# Fitting an antibody to a bacterial SWIM zinc finger protein

We began with an antibody Fv set against a bacterial SWIM zinc finger family protein, possibly a single domain of it. All structures and binding effects described here were computed, and none was measured.

Target sequence: MDLMTFIGKSSEANIGKAIREFSFRPPRVEIVEERENLVKAYVSTSEGGNFAVMLSEDTASCGCRDNFQKGEICKHILVLVFHLIKERNP

Starting design: VH: QVQLVESGGGVVQPGRSLRLSCAASGFTVSKNVMHWVRQAPGKGLEWVALIFFTESLKYYSDSVKGRFTISRDNSKNTLYLQLKSLRPDDTAVYYCVGPGFGPNGILEDHWGQGTLVTVSS VL: DIQMTQSPSSLSASIGDRVTITCRASRHIGKFLNWYQHKPGRAPKLLIYETSRLQAGVPSRFSGSGSGTDFTFTISSLQPEDFATYYCQQFMDYAPAFGGGTKVDIK

Modelled complex:
């Protein structure tokens, strides 16, 4: 799974929102399942809520309004992506 | 114990280049959002640049965009700021800032001591 | 893009006074505003994050409030060690900006 694909599909605004979540208070990411081409997690951000997020190869989903109703790569998806990048960095 | 130590400041002529370094200990640079902030003499704080976990995500203030480059060397746990085409108004103390989280996720406010860059003819 | 207007630029106050500093953003920034204290020859120190949350080890005489575009920082009873310049900083987007600062002098 190429995590950079999800970033490349994202708007500058949503990237900025996700970067902000890592600035002062860590976002809560609870990994439920992690395989080579599948990650399922719950994500909570500074605005609250606890959203189910899934990454599958080059597709992503989240139960939030921005993804569920608008199809965006929302900040919750990006928080999961950035969390995985952070954990995998040397 | 977290420490950030800047170096590489000095006196240079306009149009020249410098590279600032920030050696970090007690945390991992590549796992944190890292910033440079500067303060010109008699002026306020000015944010300069950041680099994110995703190394290609780098952002700059308009005042330095195109002239400065933020980077890191993960093997040395060191953050850099390459200053090119320096101007007298780039004269400032440059701070390395790494608002990192401790092992238990508690917010930590970490600033280096600063390094002085003076650009004058 | 987001401009931060901080006022006053300087003030003088006596020990024990209530000091109030304001910061206005050019756009709605929610609660994404920090307050820093900066003393000459030292690194800036984060006092308050997310508008009103007190950083660990910071005395309770410091407080912050506001939302959207208008923010207030208060020192309830000024102490000699509070002589400093105070900055607001927005972090609504990835390019945070500082206010111009407020220098607090003791009368």
């Amino acid at each position: 799974m190429d995590l950079m694909t999800f970033i490349g599909k994202s708007s500058e605004a949503n990237i900025g929102k996700a970067i902000r979540e890592f600035s002062f208070r860590p976002p809560r990411v609870e990994i439920v399942e992690e395989r080579e081409n599948l990650v399922k997690a719950y994500v909570s951000t500074s605005e609250g809520g606890n959203f189910a997020v899934m990454l599958s190869e080059d597709t992503a989903s989240c139960g939030c309004r921005d993804n569920f109703q608008k199809g965006e790569i929302c900040k919750h998806i990006l928080v999961l992506v950035f969390h995985l990048i952070k954990e995998r960095n040397p | 114990q977290v420490q950030l130590v800047e170096s590489g400041g000095g006196v240079v002529q306009p149009g020249r280049s410098l590279r600032l370094s920030c050696a970090a200990s007690g945390f991992t640079v590549s796992k944190n959002v890292m910033h440079w902030v500067r303060q010109a003499p008699g002026k306020g704080l000015e944010w300069v640049a950041l680099i994110f976990f995703t190394e290609s995500l780098k952002y700059y203030s308009d005042s330095v965009k195109g002239r400065f480059t933020i980077s890191r060397d993960n093997s040395k746990n060191t953050l850099y700021l390459q200053l090119k085409s320096l101007r007298p108004d780039d004269t400032a103390v440059y701070y390395c800032v790494g608002p990192g989280f401790g092992p238990n996720g508690i917010l930590e406010d970490h600033w280096g001591q600063g390094t002085l860059v003076t650009v004058s003819s | 893009d987001i401009q931060m207007t901080q006022s006053p630029s300087s003030l003088s106050a006596s020990i024990g006074d209530r000091v109030t500093i304001t910061c206005r953003a050019s756009r709605h920034i929610g609660k994404f505003l920090n307050w820093y204290q900066h003393k000459p020859g030292r690194a800036p120190k984060l006092l308050i994050y997310e508008t009103s949350r007190l950083q660990a080890g910071v005395p309770s005489r410091f407080s912050g409030s506001g939302s959207g575009t208008d923010f207030t920082f208060t020192i309830s009873s000024l102490q000699p060690e509070d002589f400093a310049t105070y900055y607001c900083q927005q972090f609504m987007d990835y390019a945070p900006a500082f206010g111009g600062g407020t220098k607090v002098d003791i009368k």

Binder residues carry H: or L: for the heavy or light chain, while target residues have no prefix. Numbering runs sequentially along each chain.

At the outset, the heavy chain's CDR-H2 lay against a hydrophobic helical surface formed by M4, I19, F22 and F82, and CDR-H1 reached N89 and P90. CDR-H3 met the loop holding F24, R25 and P26. The light chain also bordered F24 and extended to R20 and E12. Each step modified the parent, meaning the best design so far, and was compared with it.

## 1. L:Y49W

The framework residue L:Y49, which only grazed F24, became tryptophan. Computed binding stayed about level, so the parent was kept. The larger ring lay against F24 and R25, but L:L46 lost its hold on F24, so one contact may simply have replaced another.

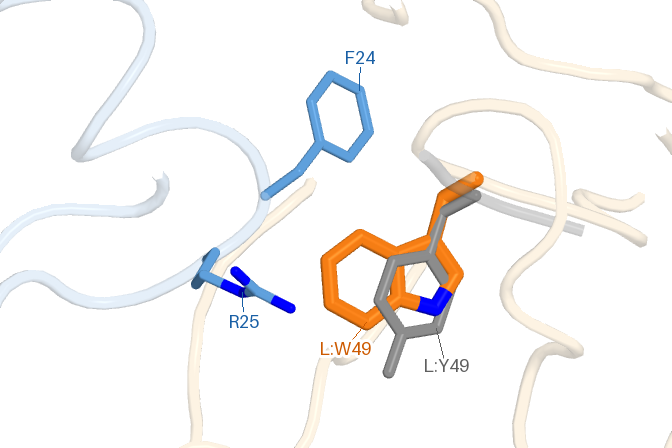
L:Y49W beside F24 and R25, with the old side chain in gray, the new one in orange and target residues in blue. Each close-up shows one of several predicted models, with close polar atoms joined by dashes; the text counts only contacts that most of the models share.

## 2. H:F52L/H:Y59V

Two CDR-H2 rings became aliphatic side chains. H:F52 had rested on I19, F22 and F82, and H:Y59 on I19. The modelled interaction got much weaker, and the pair was dropped. Leucine kept I19 and F82 but missed F22, while valine made no lasting contact. Shorter reach was a likely cause, though either change could have been responsible.

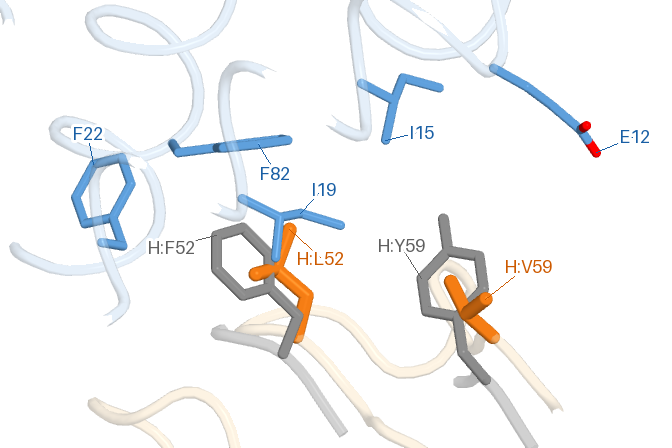
H:F52L/H:Y59V with target residues including I19, F22 and F82.

## 3. H:S30E/H:F101E

Glutamate replaced H:S30, which hydrogen-bonded to N89 and P90, and H:F101, which lay across F22, F24, R25 and P26. Computed binding fell sharply, and the parent stayed. The complex could not be modelled reliably, leaving no new contacts to read. Putting a charge where a ring had covered largely nonpolar surface was plausibly costly, but the serine change may also have contributed.

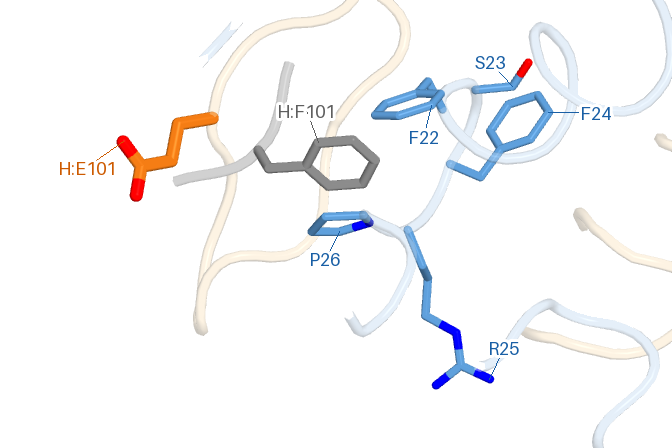
H:F101E and the target stretch from F22 to P26.

## 4. L:F32Q

In CDR-L1, L:F32 leaned against R20, and here it became glutamine. The modelled interaction weakened, so the change was discarded. Glutamine found no stable partner, and the contacts of H:K31 with N89 and L:L46 with F24 also went. A flat ring probably supported the long arginine side chain better than a flexible amide could.

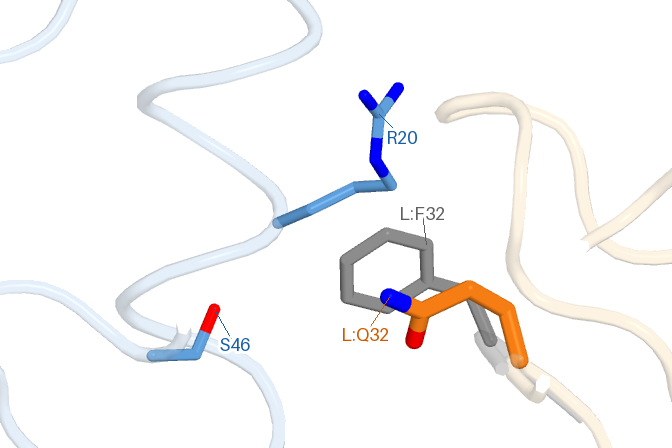
L:F32Q shown with R20 and S46.

## 5. L:F32Y/L:M92F

This step changed two neighbors of R20: L:F32, which touched it, and L:M92 in CDR-L3, whose backbone hydrogen-bonded to it. Computed binding went up, and this design became the parent. Tyrosine retained R20 and added a hydrogen bond to S46. L:F92 kept the backbone bond and also settled against R20, while H:P99 picked up F24. Flanking the arginine with rings likely helped, although neither change was tested alone.

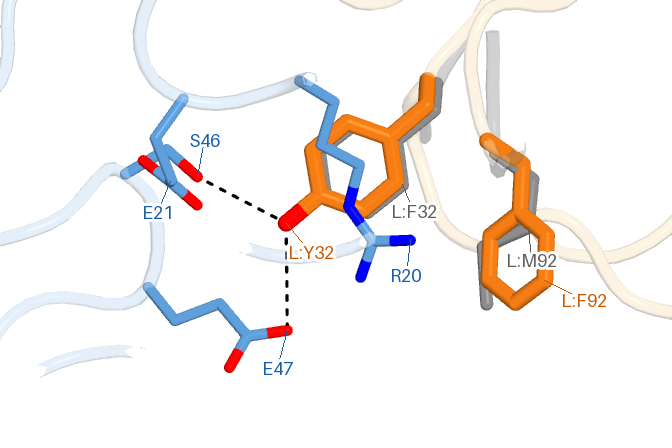
L:F32Y/L:M92F with R20, E21, S46 and E47.

## 6. L:Y32R/L:Y94F

L:Y32 had been touching R20 and bonding to S46, while L:Y94 bonded to E12 and touched G16. With arginine and phenylalanine in their places, the modelled interaction became far weaker, and the parent was retained. L:R32 brought a positive charge close to R20, and L:F94 met G16 and I19. Both hydrogen bonds disappeared, and H:F101 lost F24 and R25. Charge repulsion was a reasonable suspect, though it was not isolated.

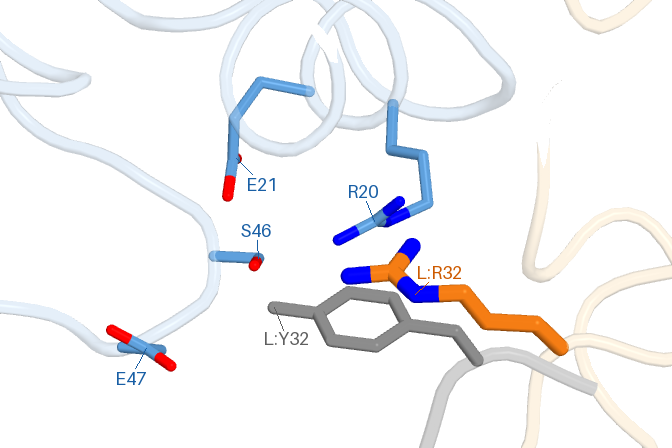
L:Y32R with R20, E21, S46 and E47.

## 7. L:F91L

Next, L:F91 in CDR-L3, which sat against S23 and F24, was reduced to leucine. Computed binding rose, and the change was carried forward. Leucine itself only brushed R20 and S23. Around it, F24 exchanged partners, leaving H:P99 and H:L107 for L:Y32 and L:E50. Farther away, H:T54 gained I85 and H:F53 lost F82. The smaller side chain may have let the target loop settle differently against the light chain.

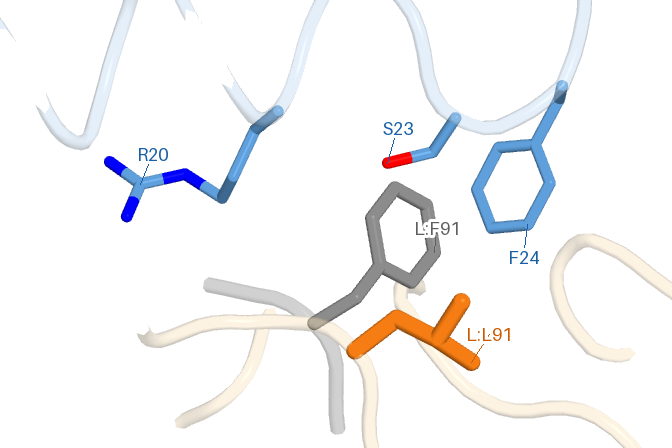
L:F91L beside R20, S23 and F24.

## 8. H:F52M/H:T54D

Back in CDR-H2, methionine replaced H:F52, which contacted I19, F22 and F82, and aspartate replaced H:T54, which contacted M4, I7 and I85. The result was a large drop in computed binding, and neither change was kept. Methionine missed F22, as leucine had. Aspartate lost I7 and placed a charge beside M4 and I85. Both the missing ring and the cost of shielding a carboxylate from water could have mattered.

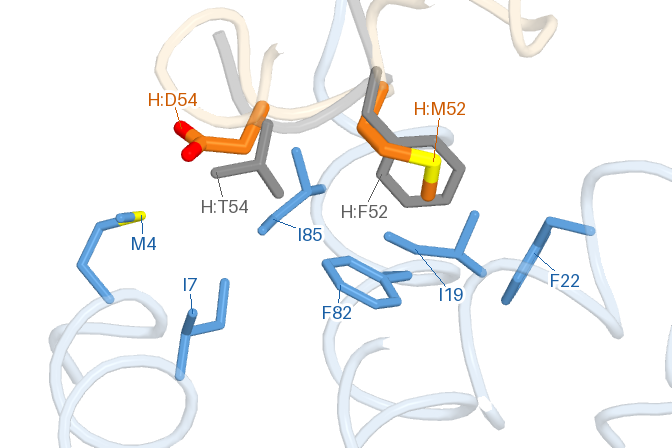
H:F52M/H:T54D with M4, I7, I19, F22, F82 and I85.

## 9. H:L107I

H:L107 in CDR-H3, by now only skimming S23 and F24, became its isomer isoleucine. The modelled interaction got much weaker, so leucine stayed. Isoleucine actually made firmer contact with F24, while the bond from L:Y94 to E12 vanished. These contacts did not readily explain so large a loss. Branching closer to the backbone may have strained the loop.

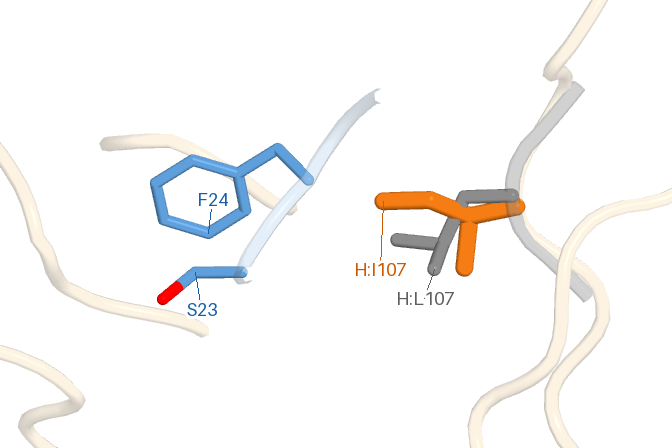
H:L107I next to S23 and F24.

## 10. H:T54V/L:Y94P

Valine replaced H:T54, which lay among M4, I7 and I85, and proline replaced L:Y94, which touched G16 and bonded to E12. The modelled interaction grew stronger, making this the new parent. Valine kept the threonine's partners and added F82, while H:F53 regained F82 and H:L57 reached I15. Proline merely grazed I19, so the E12 bond was dispensable in this combination. Exchanging a hydroxyl for a methyl probably suited the hydrophobic patch, but the proline could have shared the credit.

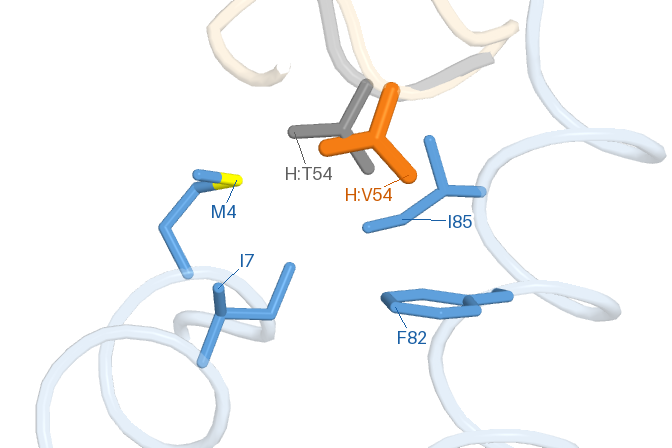
H:T54V among M4, I7, F82 and I85.

## 11. H:E108R

This step reversed the charge of H:E108, a CDR-H3 residue without a persistent target partner. Computed binding was essentially unchanged, and the parent remained. Arginine found no partner either, suggesting that the position lay too far from the target for its charge to matter much.

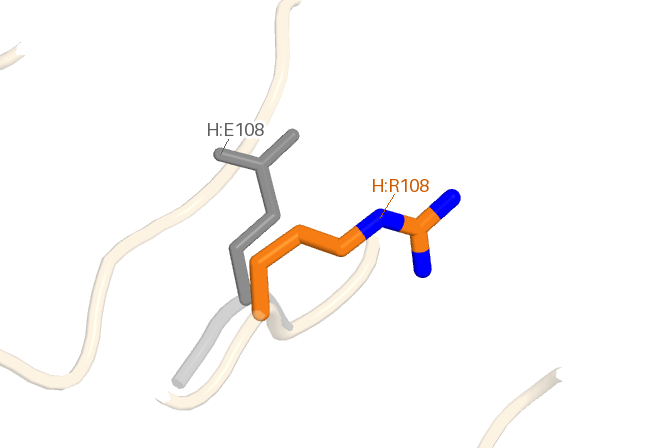
H:E108R, with no target residue near enough to be drawn.

## 12. H:P99G/L:L91Y

Glycine replaced H:P99, which had no regular contact with the target, and tyrosine replaced L:L91, which lightly touched R20 and S23. Computed binding went down, and the pair was set aside. Glycine stayed out of contact, while tyrosine pressed against S23 and F24. F24 shifted from L:Y32 and L:E50 toward H:L107, L:N34 and L:L46, partly undoing the rearrangement of step 7. That shift, or a looser CDR-H3 without its proline, may have been the cost.

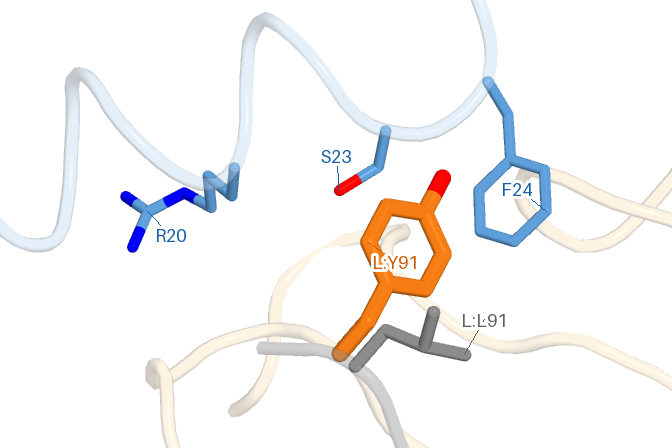
L:L91Y with R20, S23 and F24.

## 13. H:V33P/L:L91Y

The same tyrosine again replaced L:L91, with its light touch on R20 and S23. This time it came with proline at H:V33, a CDR-H1 residue that had not engaged the target. The modelled interaction held roughly steady, and the parent stood. Proline skimmed F22, and tyrosine met R20, S23 and F24. Again L:Y32 and L:E50 lost F24, which now touched H:P99 and H:L107. The difference from step 12 suggested that the accompanying heavy-chain change mattered too.

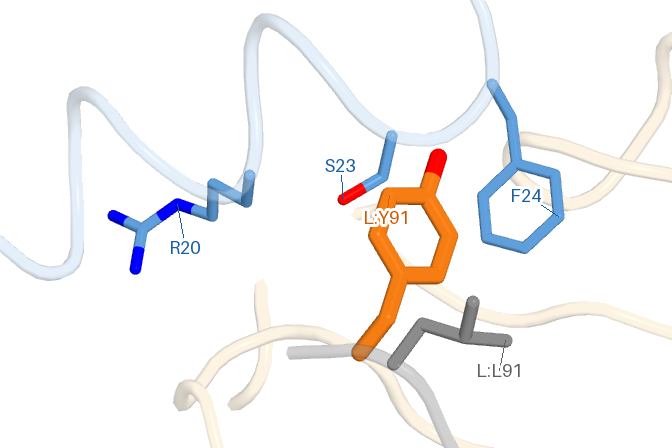
L:L91Y alongside R20, S23 and F24.

## 14. L:N34Y

L:N34, a CDR-L1 residue in marginal contact with F24, was enlarged to tyrosine. Computed binding dropped steeply, so asparagine was retained. Both the new ring and H:L107 lay against F24, while L:Y32 lost S23. The added bulk may have crowded the junction between the two antibody chains, though the contacts alone did not establish that.

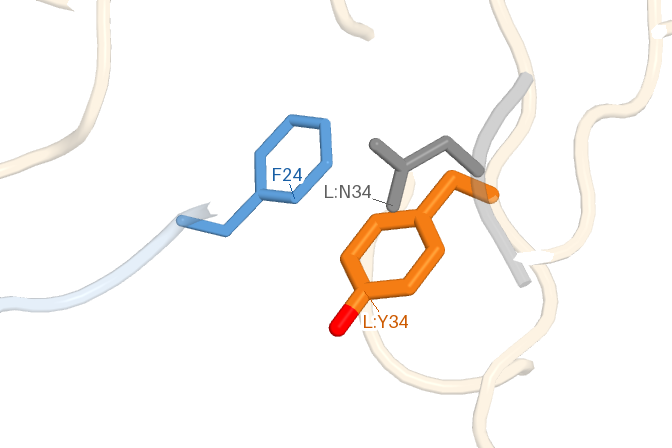
L:N34Y near F24, with the old binder laid onto the new pose.

## 15. H:F52E/L:E50Q

Glutamate replaced H:F52, the ring against I19, F22 and F82. Glutamine replaced L:E50 in CDR-L2, which touched F24 and formed a salt bridge with R25. The modelled interaction was far weaker, and both changes were rejected. No dependable arrangement of the complex emerged. Introducing a charge at a hydrophobic site and removing one from a salt bridge were both plausible causes.

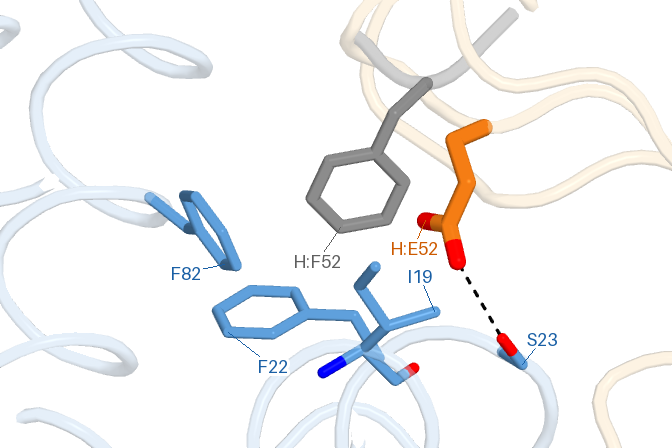
H:F52E with I19, F22, S23 and F82.

## The resulting design and the target's preferences

The best design came from step 10 and carried H:T54V/L:F32Y/L:F91L/L:M92F/L:Y94P. Its computed binding was far stronger than that of the starting design, and its interface was predicted with confidence.

Final design: VH: QVQLVESGGGVVQPGRSLRLSCAASGFTVSKNVMHWVRQAPGKGLEWVALIFFVESLKYYSDSVKGRFTISRDNSKNTLYLQLKSLRPDDTAVYYCVGPGFGPNGILEDHWGQGTLVTVSS VL: DIQMTQSPSSLSASIGDRVTITCRASRHIGKYLNWYQHKPGRAPKLLIYETSRLQAGVPSRFSGSGSGTDFTFTISSLQPEDFATYYCQQLFDPAPAFGGGTKVDIK

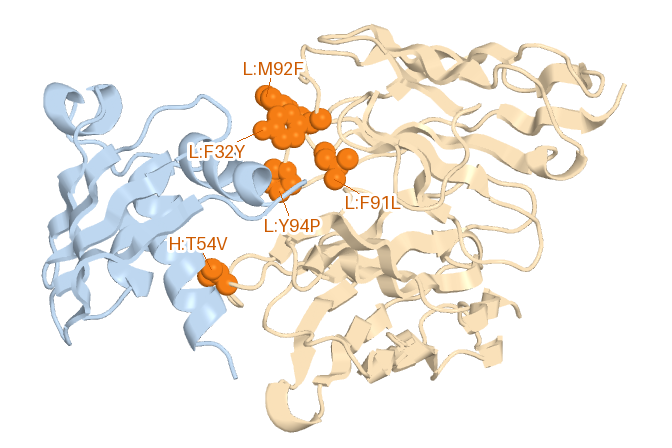
The whole final complex, with the target in pale blue, the binder in pale orange and side chains that differ from the start as orange spheres.

On the helical surface, the predictions favored hydrophobic cover: aromatic rings at H:F52, H:F53 and H:Y59, supported by H:L57 and a compact, nonpolar H:V54. Every design that replaced H:F52 fared much worse, although each carried a second change. Nearby, H:S30 and H:K31 supplied hydrogen bonds at N89 and P90.

Around R20, the favored arrangement was aromatic, with L:Y32 and L:F92 beside the arginine and the backbone of L:F92 bonding to it. The F24 loop was held by the ring of H:F101 and by L:Y32, L:Y49 and L:E50, the last also pairing with R25. Here the predictions preferred leucine at L:91 and H:107 and the small asparagine at L:34.

The predictions argued against acidic side chains on the hydrophobic surfaces, against glutamine or arginine at L:32, and against adding bulk merely to touch F24, since extra contact there did not reliably strengthen the modelled interaction.